# Nanobody substitutions at a surface of rhamnulose-1-phosphate aldolase

Target, rhamnulose-1-phosphate aldolase from a Bacteroidales bacterium: MLFTDTINLCAEVAGMLWQRGWAERNGGNLVVNITSDVDDNIRRLPPLVAPVAIGTTLEAIAGQYFYCKATGCRMRDLARKPMDNGVIIRIAPSGEAYEIIACKPLQPTSELPSHLAIHNYLAANRQEMKASLHTHPTELVALSHVEELCNTERMNETLWSMIPETRLFCPKGLGFLPYAEPGSQELADGTLEQLHEHDAVMWEKHGMIAVGTDMMDAFDTIDILNKAAQIRCAIPC

Starting nanobody: EVQLVESGGGLVQAGGSLRLSCVASGIDFFEHYIAWYRQPPGNERDWVATIDDEDTYSADSVKGRFTVSRDNAKNTLYLQMNSLEPEDTATYYCWDLYYVIWGQGTLVTVSS

The site comprised helical target residues F3, T4, N41, I42, R44, P82, M83 and D84, and loop residues L45, P46, K81, A102, C103, K104 and P105. Numbering runs sequentially along each chain and follows no antibody scheme. All structures and effects on binding were computed by a model, and none was measured in the laboratory.

At the start, binder Y33, D52, D53 and Y57 faced target K81, M83, D84 and the C103 to P105 loop. The binder's CDR3 and nearby framework covered target F3, N41, I42, L45 and P46. Each round was compared with the working design, the best one up to that point.

## CDR1 and CDR3 near target M83

Round 1 changed the binder's H to E at position 32 in CDR1 and L to A at position 97 in CDR3. The pair was expected to enhance affinity, and both were carried forward. L97 had packed against target F3, M83 and C103, whereas alanine only grazed L2 and C103. Position 32 made no steady contact before or after. Elsewhere, binder Y33 reached target F3, and binder D53 no longer sat near the like charge of target D84. A smaller residue at 97 may have let the binder settle differently, but the two effects could not be separated.

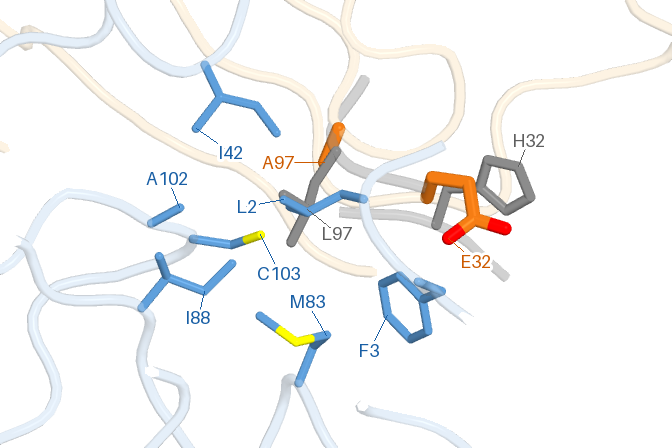
L to A at binder position 97 and H to E at 32, near target F3, M83 and C103, with old side chains gray, new ones orange and target residues blue. Dashes in these pictures mark polar contacts in a single prediction; the discussion ignores those that don't recur across predictions.

## CDR2 and target K104

In round 2, D to E at binder position 52 made the design far less likely to bind, by the model. D52 had formed a salt bridge with target K104 while lying close to the acidic target D84. With glutamate, the model found no reliable placement for the binder. Since the charge was unchanged, the extra methylene was probably a poor fit between these neighbors.

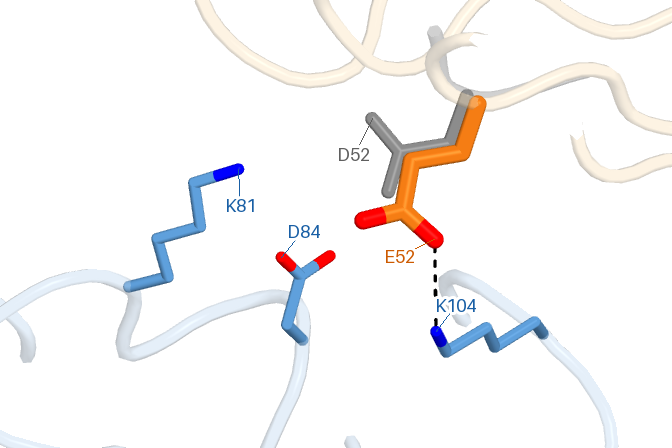
D to E at binder position 52, with target K81, D84 and K104.

Round 3 substituted Y to S at binder position 57, which was predicted to weaken binding greatly. The tyrosine had lain against target K104 and P105 and hydrogen-bonded to K104. The serine variant had no dependable pose. Serine keeps a hydroxyl, but presumably lacked the reach and the flat surface that let a ring rest on lysine and proline.

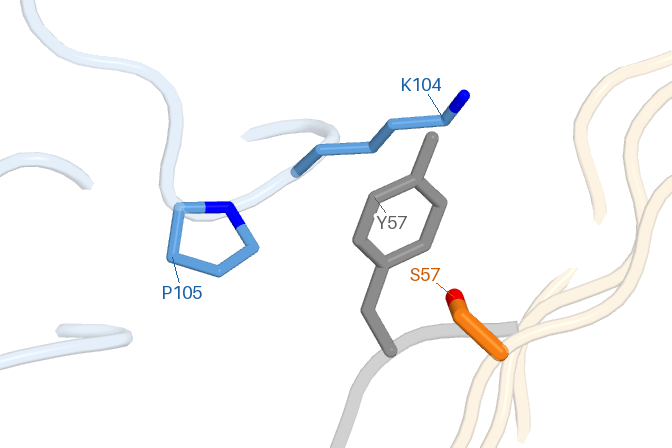
Y to S at binder position 57, with target K104 and P105.

Round 4 combined D to E at binder position 53 with Y to G at position 57, and the variant was predicted to bind much more weakly. D53 had made a salt bridge with target K81, and Y57 had covered target K104 and P105. Again the complex could not be modelled with confidence. Given round 3, losing the ring may have been enough, so the effect of E53 remained unknown.

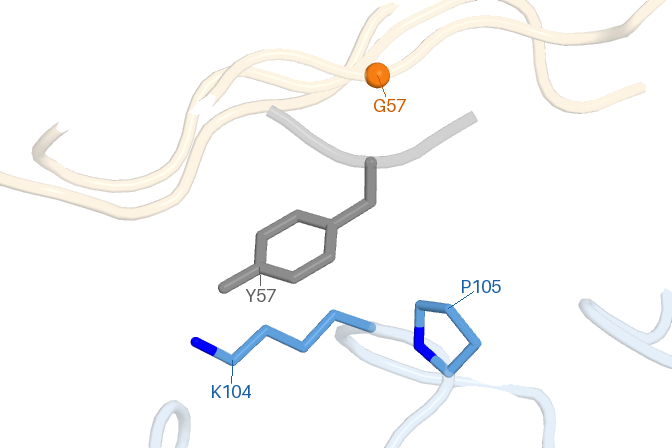
Y to G at binder position 57, with target K104 and P105.

## CDR3 and the target's N-terminus

Y to E at binder position 98, in round 5, was predicted to boost binding and joined the working design. The tyrosine had packed on target M1, while the glutamate made only glancing contact with M1 and F3. No new salt bridge or hydrogen bond appeared, so the contacts did not explain the gain.

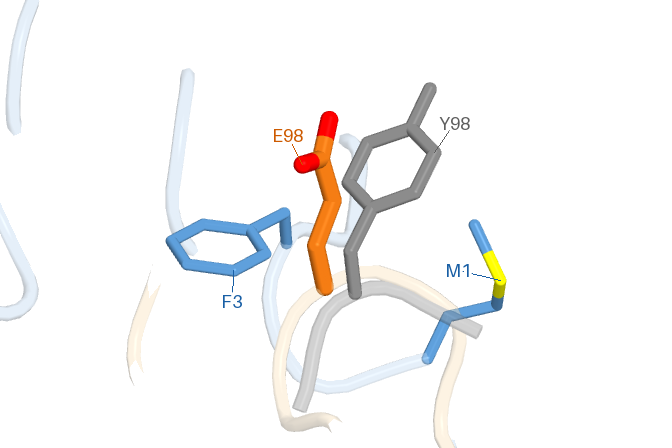
Y to E at binder position 98, with target M1 and F3.

## CDR1 and target D84

Round 6 substituted Y to G at binder position 33. The design was predicted to bind much more tightly, and the glycine was kept. Y33 had packed against target F3, M83, D84, C103 and K104, with hydrogen bonds to D84 and to the backbone of M83 and D84. Glycine offered just a hydrogen bond from its backbone to D84.

The pose shifted, however, and binder E32 now packed on target K81 and M83 and hydrogen-bonded to the M83 backbone. The tyrosine, for all its contacts, had probably been holding CDR1 away from a closer fit.

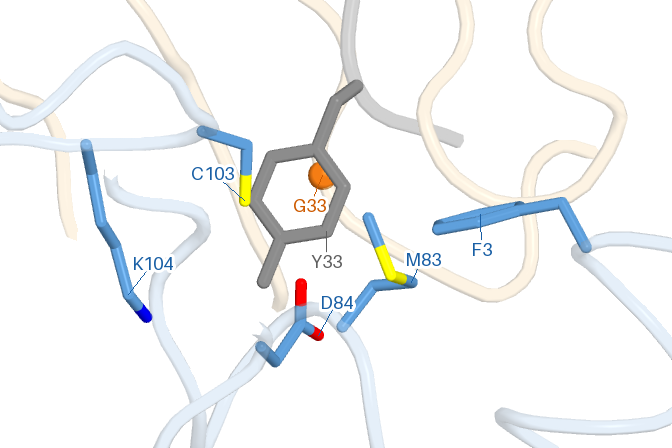
Y to G at binder position 33, with target F3, M83, D84, C103 and K104.

## The CDR3 face and the charges beside CDR2

Round 7 changed the binder's F to W at position 30, A to L at 97 and V to I at 100. Together these were expected to reduce affinity sharply. Position 30 had no steady contact with either ring, and leucine at 97 touched target M83 and C103 as alanine had. I100 kept the valine's packing on target F3 and I42 and its backbone hydrogen bond to N41, but no longer packed on N41. Such modest changes neither accounted for the loss nor singled out one substitution.

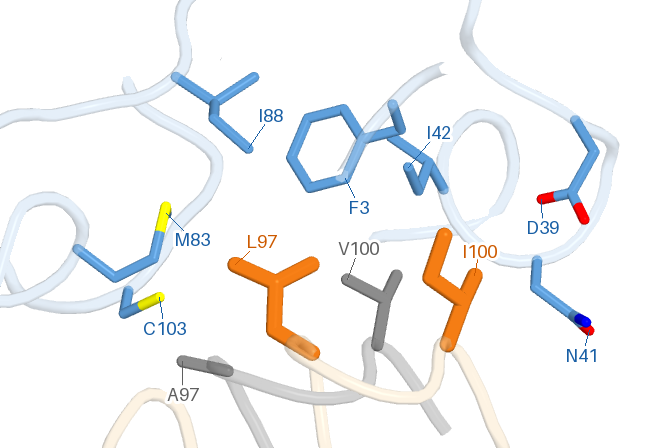
V to I at binder position 100 and A to L at 97, with target F3, N41, I42, M83 and C103.

With D to R at binder position 52, in round 8, the nanobody was far less likely to bind, by the model, and no trustworthy pose emerged. Arginine might have complemented target D84, but it also replaced the salt bridge to target K104 with a like charge and added considerable length. Either could have disrupted the fit.

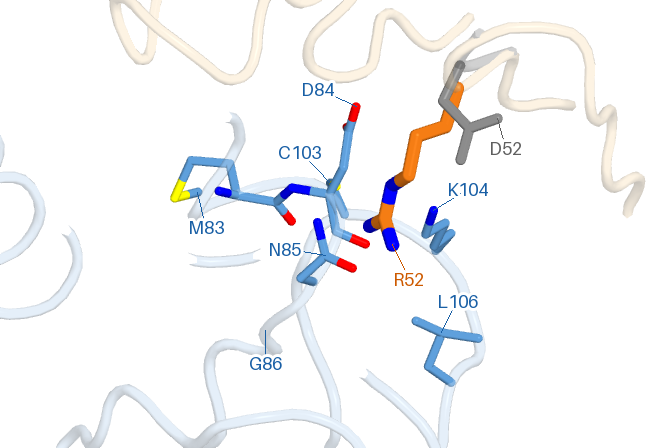
D to R at binder position 52, laid onto the earlier design's pose, with target D84, C103 and K104.

Round 9 paired A to F at binder position 97 with V to H at position 100, which was predicted to diminish binding greatly. F97 packed on target A102 and C103, where alanine had touched M83 and C103. H100 gained a hydrogen bond to target D39, and kept its packing on F3 and I42 and its backbone bond to N41. Meanwhile, binder E32 lost its contact with target K81 and its hydrogen bonds to the backbone of M83 and D84. The added bulk in CDR3 may have displaced CDR1, though neither substitution was tested alone.

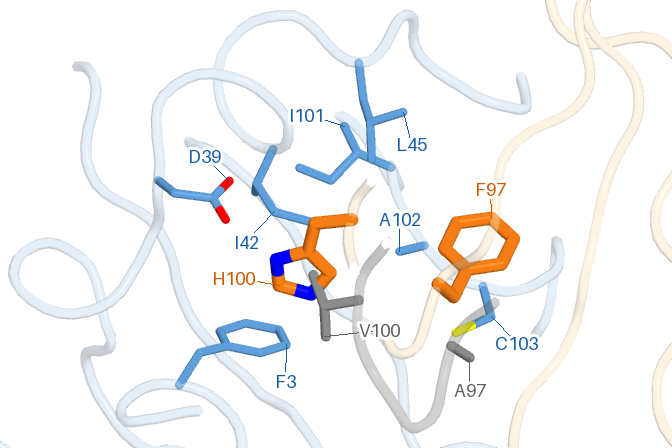
V to H at binder position 100 and A to F at 97, with target F3, D39, I42, A102 and C103.

## CDR1 and CDR2 between target D84 and P105

In round 10, Y to V at binder position 57 was predicted to weaken binding. Valine still touched target P105 but no longer reached K104, and binder G33 lost its backbone hydrogen bond to target D84. Unlike serine, valine preserved a pose, suggesting that a small nonpolar group could do part of the ring's work.

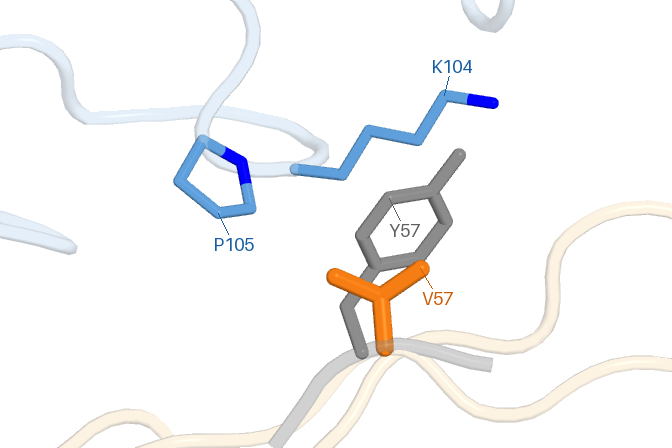
Y to V at binder position 57, with target K104 and P105.

Round 11 tested G to V at binder position 33, and affinity was expected to fall steeply. Valine packed on target D84 and C103, but the backbone hydrogen bond to D84 disappeared. Binder E32 also lost its hold on target K81 and M83, and a new salt bridge from binder E31 to K81 did not compensate. Even this small branched side chain appeared to obstruct the close approach of CDR1.

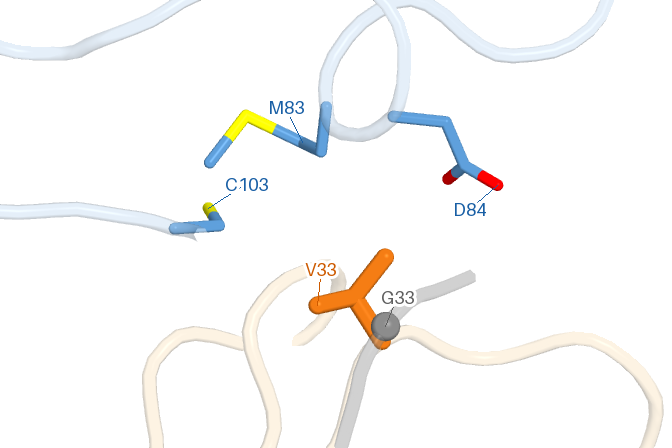
G to V at binder position 33, with target M83, D84 and C103.

D to L at binder position 52, in round 12, gave a design predicted to bind far more weakly. Leucine packed on target D84, C103 and K104, but could not form the aspartate's salt bridge with K104. Removing the like charge beside D84 apparently did not make up for placing a nonpolar group between charged residues.

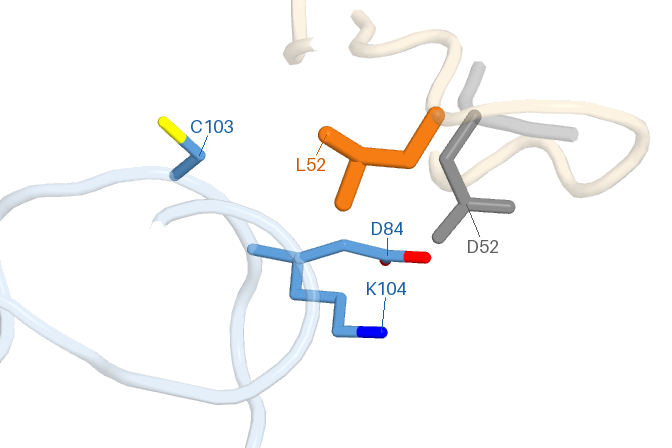
D to L at binder position 52, with target D84, C103 and K104.

Round 13 substituted G to N at binder position 33, which was predicted to diminish binding sharply. Asparagine hydrogen-bonded to target D84, replacing the glycine's backbone bond, and packed on C103. As with valine, binder E31 paired with target K81 while E32 lost its contacts with K81 and M83. Aromatic, branched and polar residues had all fared worse than glycine, which pointed to space as the constraint.

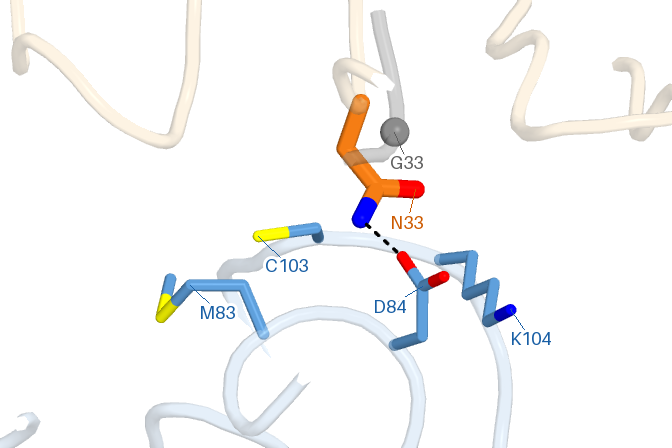
G to N at binder position 33, with target M83, D84, C103 and K104.

## CDR3 and target N41 to L45

Round 14 changed the binder's F to Q at position 29, W to I at 95 and V to I at 100. The set was predicted to strengthen binding and became the working design. Position 29 had no steady contact in either form. W95 had packed on target L45 and A102, whereas I95 only brushed C103. I100 packed on target N41, I42 and now L45, giving up F3, and a backbone hydrogen bond to N41 came from binder W102 instead of position 100.

The smaller residue at 95 may have made room for I100 against L45. No substitution could be credited alone, and I100 had also been part of the variant predicted to be much weaker in round 7.

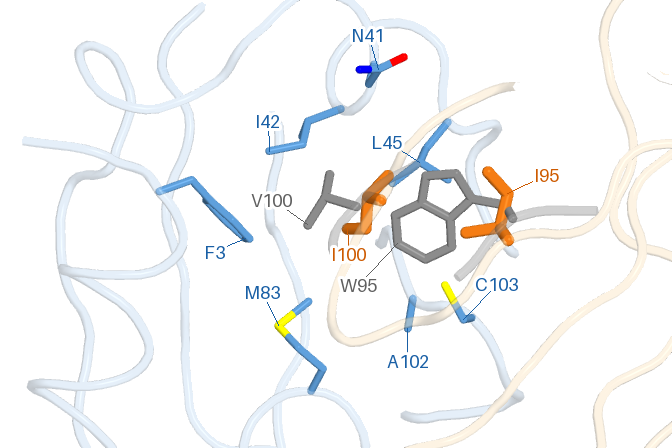
V to I at binder position 100 and W to I at 95, with target N41, I42, L45, A102 and C103.

## CDR2 between target D84 and K104

In round 15, D to I at binder position 52 was expected to reduce affinity. Isoleucine packed on target D84 and K104 at the cost of the K104 salt bridge. Added contacts from binder W47 to target L48 and binder I100 to target F3 did not offset this. As with leucine, nonpolar packing seemed a poor replacement for the charge pair.

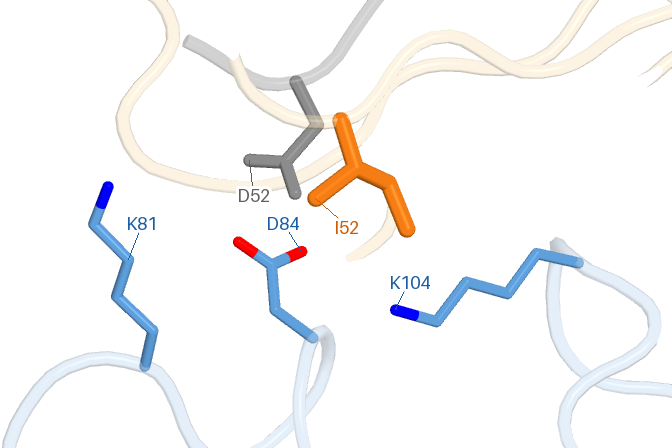
D to I at binder position 52, with target K81, D84 and K104.

## The resulting interface

The best design overall came from round 14: EVQLVESGGGLVQAGGSLRLSCVASGIDQFEEGIAWYRQPPGNERDWVATIDDEDTYSADSVKGRFTVSRDNAKNTLYLQMNSLEPEDTATYYCIDAEYIIWGQGTLVTVSS

It carried Q29, E32, G33, I95, A97, E98 and I100 in place of the starting residues. Its interface was modelled with confidence, and it was predicted to bind much more tightly than the starting nanobody.

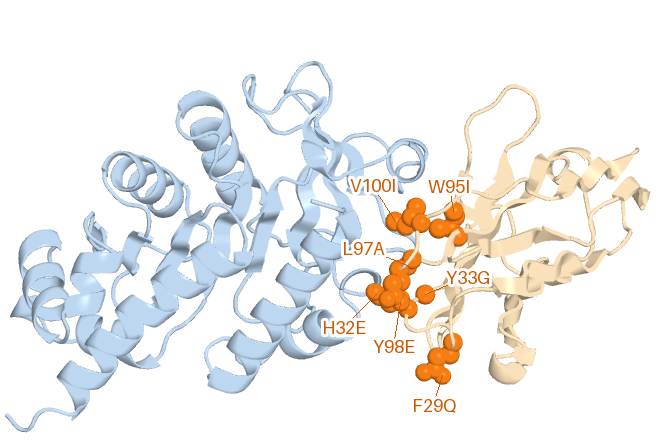
The whole final complex, with the target pale blue, the binder pale orange and side chains that differ from the start as orange spheres.

## What the predictions favor at this site

In CDR1, the predictions favored glycine at binder position 33, with its backbone bonded to target D84 and the neighboring E32 lying against target K81, M83 and D84. In CDR2, they favored a short acid at 52 for target K104 and tyrosine at 57 across K104 and P105. Binder D53 paired with target K81, and T50 bonded to the backbone of target C103, although neither was varied alone.

Target N41, I42, L45, P46 and P105 were covered by the binder's aliphatic I100 and its framework aromatics Y37, W47 and W102. Smaller residues at binder positions 95 and 97 were favored, though only in combination with other changes, and glutamate was preferred to tyrosine at 98.

The predictions argued against adding a side chain at 33, making 52 longer, positive or nonpolar, and removing the ring at 57. More tentatively, they argued against bulk at 97. Extra contacts at one position were repeatedly a poor trade when they came with the loss of CDR1's close fit or of the salt bridge to target K104.